The starting design is a 66-residue helical minibinder against a DUF2442 domain-containing protein from Hyphomicrobiales.

Target: MGAGSSPRVRGELGKTPLARDPDEDRAVAVTPPVSAVAPWRLVAVEAVGETDLKVRFVDGLEGLVHMRDLIWSAKPGVFGALRDPAVFGRVYLERGAVTWPGEIDLAPNAMHDEIARNGYWTLR

Starting design: SIKEFIKEVANKFLNGEITLDEAFNMIKNASRGLPRGFVEAFIEVADEYQSPEVEQLYWKFKRYIQ

Modelled complex:
Amino acid sequence: MGAGSSPRVRGELGKTPLARDPDEDRAVAVTPPVSAVAPWRLVAVEAVGETDLKVRFVDGLEGLVHMRDLIWSAKPGVFGALRDPAVFGRVYLERGAVTWPGEIDLAPNAMHDEIARNGYWTLR
Amino acid sequence: SIKEFIKEVANKFLNGEITLDEAFNMIKNASRGLPRGFVEAFIEVADEYQSPEVEQLYWKFKRYIQ
Repeated sequence: MGAGSSPRVRGELGKTPLARDPDEDRAVAVTPPVSAVAPWRLVAVEAVGETDLKVRFVDGLEGLVHMRDLIWSAKPGVFGALRDPAVFGRVYLERGAVTWPGEIDLAPNAMHDEIARNGYWTLR
Repeated sequence: SIKEFIKEVANKFLNGEITLDEAFNMIKNASRGLPRGFVEAFIEVADEYQSPEVEQLYWKFKRYIQ
């Protein structure tokens, strides 16, 4: 049972299944290649100090996430719970995303974009 | 159901009928008053679809409600 993450028919130019070769109607035996996984999923996270993270993505990209300004901002929202270093240190990965208890998480696609550009992501 | 609505929006987005922003706004507007139920249903849809595009839409929504 492979993940159905294969791209939709490329180009979407074809259409009618009746015109397709029947032996292409499924890629059922194809093992999911690494490229079928979104490149911005995380495979590692580590708390650094009380407000920083070191992360690594499935595509090999690594970087730092600086959360101090967000956590200690005037209106941190759910991230205010991370002011407690014991809570911040309970960071883990769930569904390829940085997560803390309390349904607190960071968008991995935005993180990947910023780290790919700058080597780090500073949240405010 | 919430899940069926999210699938409908996701399919339109995947088919190129609507943009990412349009799909997000449809889900945002429908989620008023019940955002957590939408998060839970969206997770199920994302798991079912296994699509980077649907995951992108999910994270745009999740970031908004957070």

The binder's fourth helix supplies most of the interface, with Trp59 lying against a largely nonpolar patch and Glu55 and Lys62 pairing with opposite charges on either side. From its third helix, Arg36 and Asp47 form salt bridges with target Glu103 and Arg95. All structures and binding changes here are computed predictions, not measurements.

## Gln50Thr

Binder Gln50, in the loop before helix 4, has no lasting contact with the target. The mutant is predicted to bind about as well as the start and is not kept. Threonine finds no partner either, and the binder moves, separating its Glu55 from target Trp40.

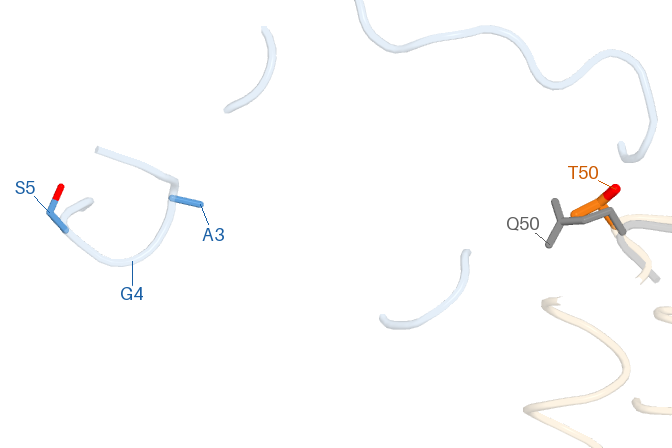
Gln50Thr near target Ala3, Gly4 and Ser5, with the old side chain gray, the new one orange and target residues blue. Each close-up shows one of several predicted models, with close polar atoms joined by dashes; the text follows the consensus of the predictions, so the two can differ.

## Gln66Asp

The binder's last residue, Gln66, rests against target Val78 and hydrogen-bonds to Asp105 and its backbone. Aspartate here gives a large predicted loss, and the binder cannot be placed reliably. The site probably needs glutamine's reach and hydrogen-bond donor, and an acid may also repel Asp105.

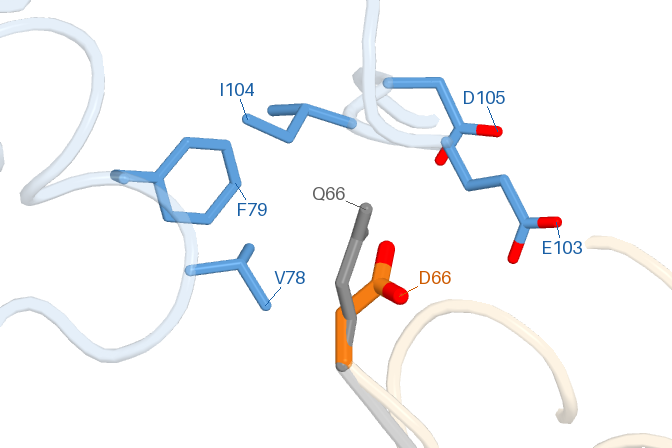
Gln66Asp overlaid on the earlier pose, near target Val78, Phe79 and Asp105.

## Trp59Arg

Binder Trp59 contacts target Trp40, Ala97, Asp105, Ala107 and Pro108. The mutant underperforms in silico and has no dependable pose. A flexible, charged chain is likely a poor substitute for a broad ring on this mostly nonpolar surface.

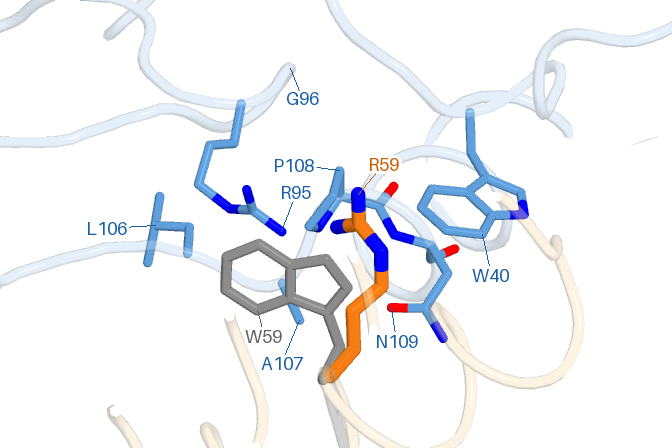
Trp59Arg overlaid on the earlier pose, near target Trp40, Ala107 and Pro108.

## Pro52Ile

Binder Pro52, at the start of helix 4, touches target Ala38. The mutant is predicted to bind much more tightly and becomes the working design. The binder resettles, with Ile52 meeting both Ala38 and Trp40 of the target. The larger, branched side chain probably covers this hydrophobic loop better.

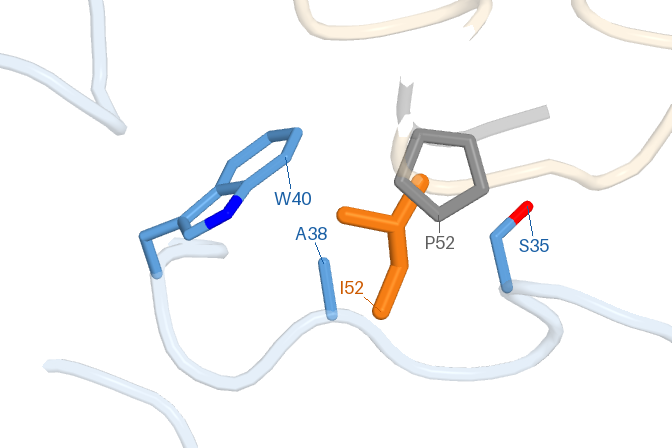
Pro52Ile beside target Ser35, Ala38 and Trp40.

## Tyr49Phe/Trp59Phe

Binder Tyr49 has no regular target partner, while Trp59 occupies the patch around target Ala107 and Pro108. Together the mutations are predicted to destabilize the complex severely, leaving its arrangement uncertain. Phenylalanine may be too small to replace tryptophan, though Tyr49Phe could contribute.

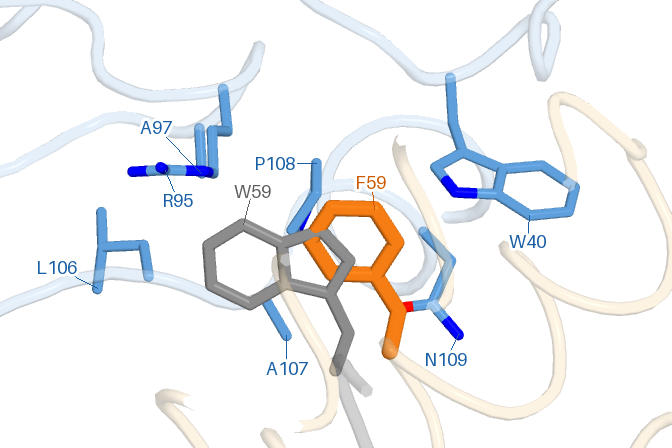
Trp59Phe near target Trp40, Ala97, Ala107 and Pro108.

## Gln50Asn/Glu53Arg

Neither binder residue, Gln50 in the loop or Glu53 in helix 4, consistently touches the target. The pair is predicted to bind more weakly than the working design. The binder repositions, but neither new side chain engages the target, so the contacts do not explain the loss.

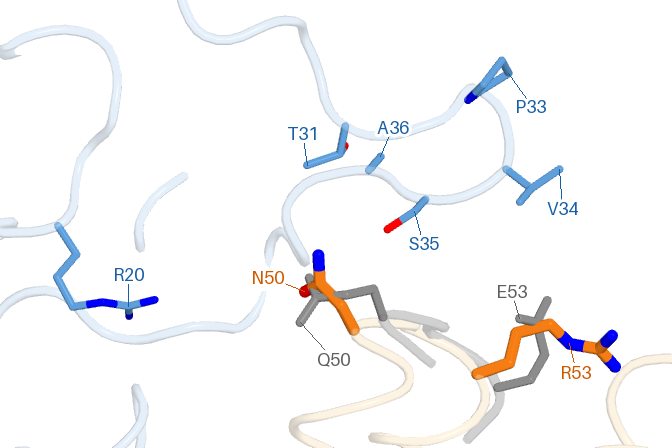
Gln50Asn/Glu53Arg near target Pro33, Val34 and Ser35.

## Ser51His/Lys62His

Binder Ser51 makes no persistent contact. Lys62 lies against target Asp105, forms a salt bridge with it and hydrogen-bonds to the Glu103 backbone. A large predicted loss follows, with no trustworthy pose. Histidine, shorter and mostly neutral, probably cannot reproduce lysine's fit, although the two mutations are not separated.

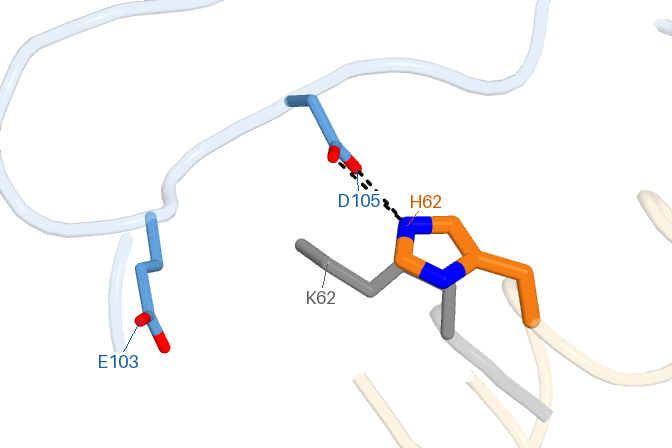
Lys62His near target Glu103 and Asp105.

## Lys62Arg

This mutation keeps the positive charge where binder Lys62 meets target Glu103 and Asp105. In silico, the mutant underperforms badly. Arginine retains the hydrogen bond and salt bridge but no longer nestles against Asp105. Shape seems to matter alongside charge, though this small contact change hardly accounts for so large a drop.

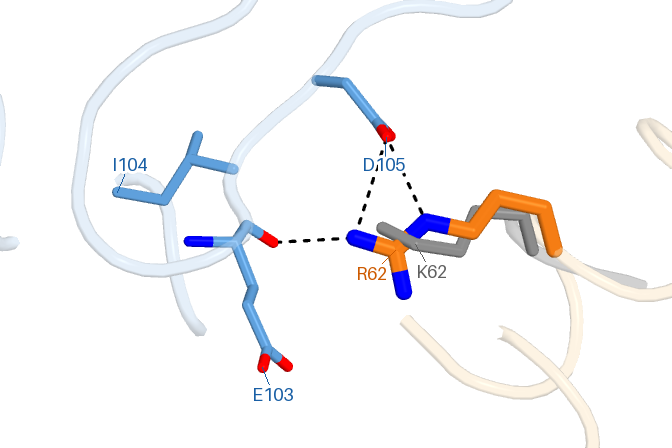
Lys62Arg beside target Glu103, Ile104 and Asp105.

## Glu8Ser/Asn29Arg/Arg63Met

Binder Glu8 and Asn29, in helices 1 and 2, do not engage the target. Arg63, in helix 4, touches target Ala107 in the working design. The combination is predicted to stabilize the complex, and all three mutations are carried forward.

Met63 contacts target Leu106 as well as Ala107. As the binder adjusts, its Trp59 also reaches Leu106, and its Gln66 gains contact with target Phe79 and a backbone-to-backbone hydrogen bond with Val78. Methionine plausibly suits this nonpolar stretch better than arginine. Ser8 and Arg29 remain off the interface, but their share is unknown.

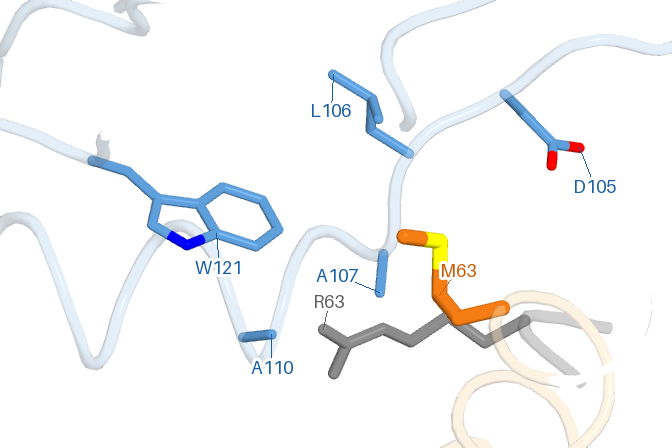
Arg63Met near target Leu106, Ala107 and Trp121.

## Asp47Glu/Trp59Ile/Gln66Asn

Binder Asp47 pairs with target Arg95, Trp59 covers Ala97 and Asp105 through Pro108, and Gln66 holds Val78, Phe79 and Asp105. Predicted binding is far weaker, and no clear pose emerges. Shrinking both Trp59 and Gln66 likely removes essential reach and surface, but no single mutation can be blamed.

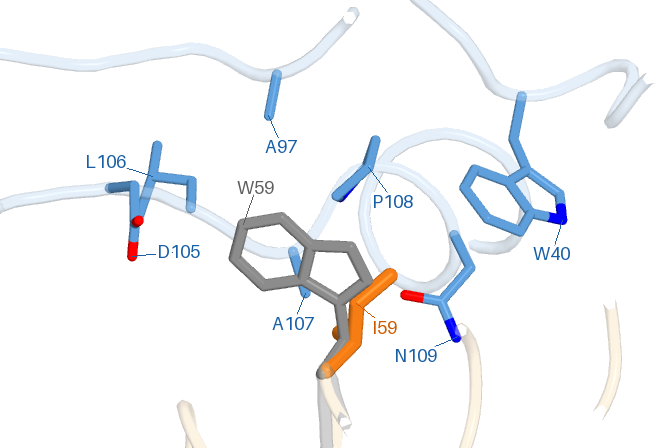
Trp59Ile overlaid on the earlier pose, near target Ala97, Leu106, Ala107 and Pro108.

## Glu55Met/Gln56Ala

Binder Glu55 leans on target Trp40 and forms a salt bridge with Arg41, while Gln56 only grazes Asn109. The result is a large predicted loss. Met55 keeps the Trp40 contact but cannot pair with Arg41, a likely cause, and Ala56 just brushes Trp40 and Asn109. The binder also slides, gaining some contacts while losing others, including its Gln66 backbone bond to target Val78.

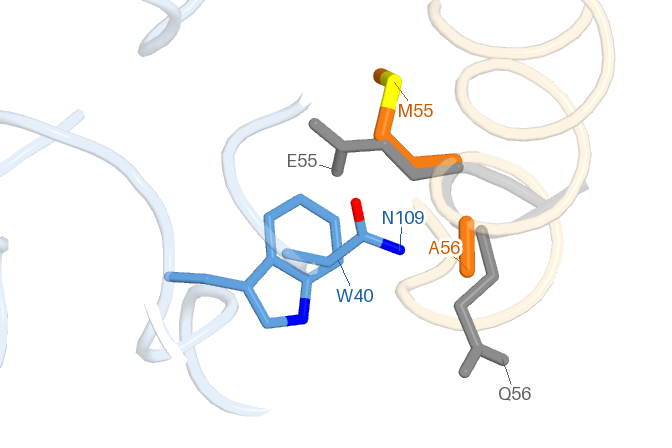
Glu55Met/Gln56Ala near target Trp40 and Asn109, with the old binder overlaid on the new pose.

## Asp47Ser

Binder Asp47, in helix 3, forms a salt bridge with target Arg95. Predicted binding is essentially unchanged, and the working design keeps aspartate. Serine gives up the contact, suggesting that this bridge adds little, as is common for charge pairs exposed to water.

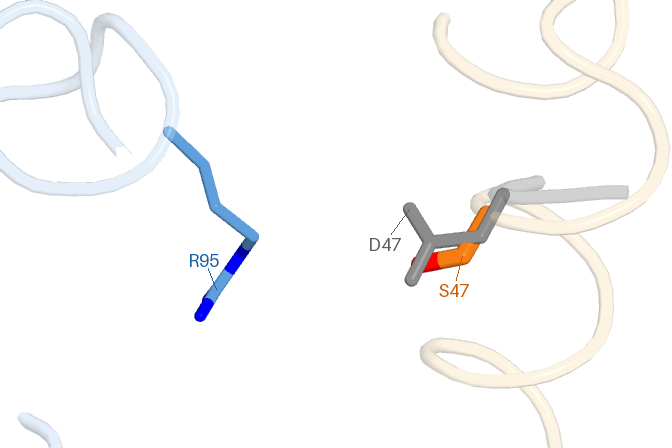
Asp47Ser near target Arg95.

## Met63Leu/Gln66Arg

Binder Met63 sits against target Leu106 and Ala107, and Gln66 against Val78, Phe79 and Asp105. The mutant is predicted to bind much more weakly, with its placement unresolved. Arginine may be too long for the site that glutamine's amide fits, or branched leucine may fit less well than flexible methionine.

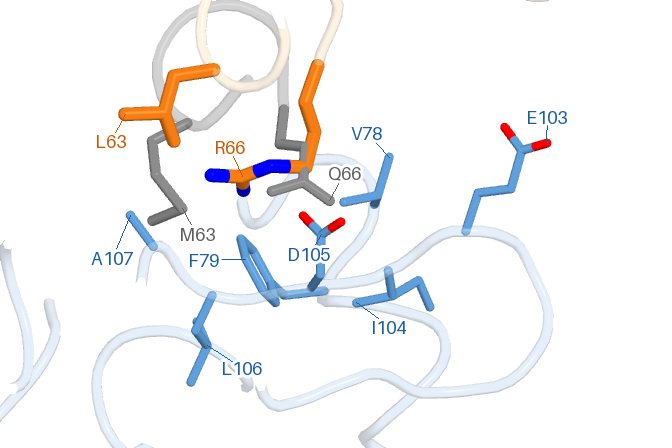
Met63Leu/Gln66Arg near target Val78, Phe79, Asp105, Leu106 and Ala107.

## Glu40Lys/Ala46Val

Binder Glu40 and Ala46, both in helix 3, lack stable target contacts. The mutant outperforms the working design in silico and replaces it. Val46 lightly touches target Arg95, while Lys40 finds no partner. Extra nonpolar bulk or the charge reversal might help, but the contacts offer little explanation.

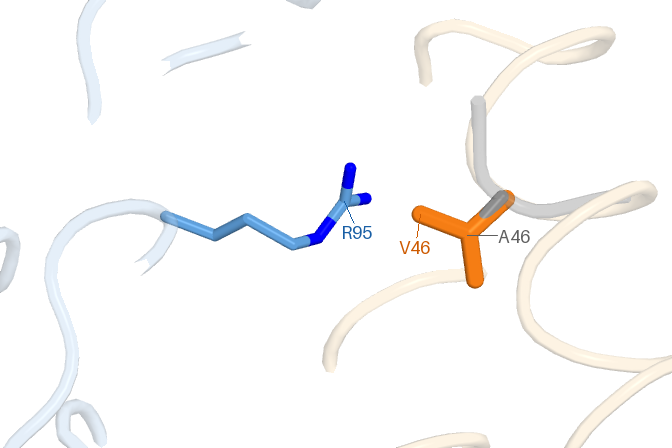
Ala46Val near target Arg95.

## Ile52Pro

This mutation restores the original proline where binder Ile52 contacts target Ala38. The reversion brings a predicted loss, so isoleucine stays. Proline loses Ala38 and only skims target Trp40, supporting the idea that this loop prefers a larger hydrophobic partner.

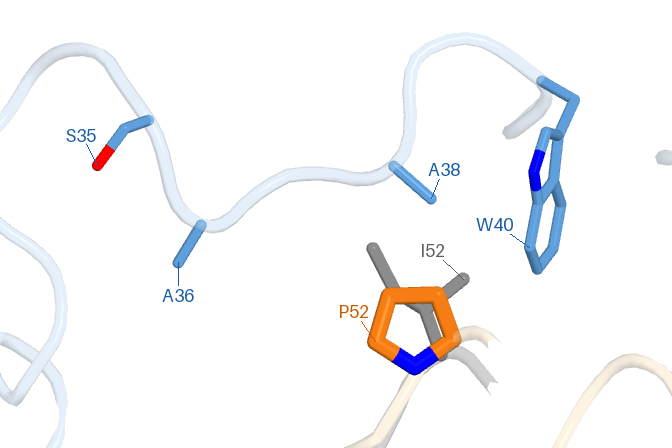
Ile52Pro near target Ala38 and Trp40.

## Gln50Ala/Ser51Arg/Glu55Met

In the working design, binder Gln50 now touches target Val34 and hydrogen-bonds to the Ser35 backbone. Ser51 grazes Ser35, and Glu55 meets Trp40 and Arg41. These mutations are predicted to destabilize the complex greatly, and the pose becomes unreliable. Alanine cannot make glutamine's side-chain hydrogen bond and methionine cannot form a salt bridge, so either may be responsible, as may the bulky Arg51.

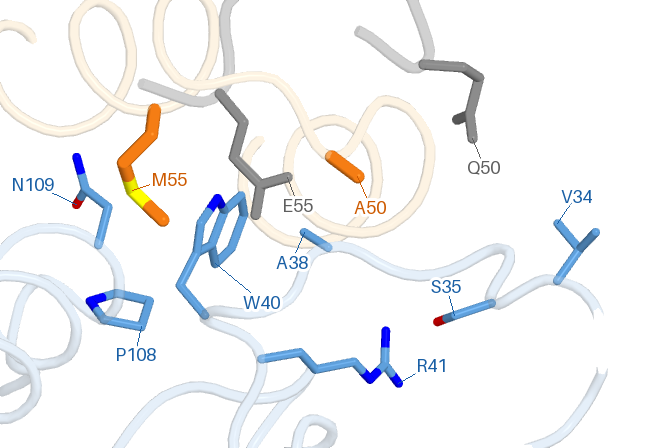
Gln50Ala/Glu55Met near target Val34, Ser35, Trp40 and Arg41.

## The final design

The best design carries Glu8Ser/Asn29Arg/Glu40Lys/Ala46Val/Pro52Ile/Arg63Met. It is predicted to bind much more tightly than the start, with a confidently modelled interface.

Final design: SIKEFIKSVANKFLNGEITLDEAFNMIKRASRGLPRGFVKAFIEVVDEYQSIEVEQLYWKFKMYIQ

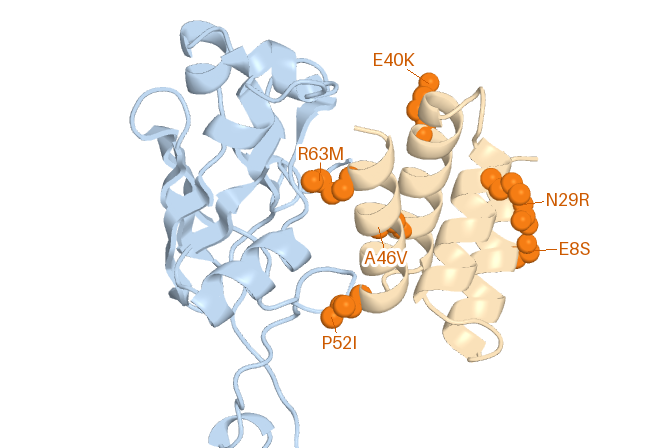
The final complex, with the target pale blue, the binder pale orange and side chains that differ from the start as orange spheres.

## What the target wants

The predictions favor an interface carried by binder helix 4 and the terminal residue. Position 59 wants tryptophan's broad ring against target Ala97 and Asp105 through Pro108. Position 52 prefers isoleucine to proline beside target Ala38, the only gain traced to a single mutation. Methionine at 63 appears to suit target Leu106 and Ala107, though it arrives with other changes.

The favored polar residues are specific: lysine at 62 for target Glu103 and Asp105, glutamine at 66 for Val78, Phe79 and Asp105, and probably glutamate at 55 for Arg41. Binder Gln50 and Arg36 also make polar contacts in the final design, but their value there is not isolated, and the Asp47 salt bridge looks dispensable.

The predictions argue against smaller or charged residues at 59, an acid or a different length at 66, removing the charge at 55, and treating arginine as interchangeable with lysine at 62.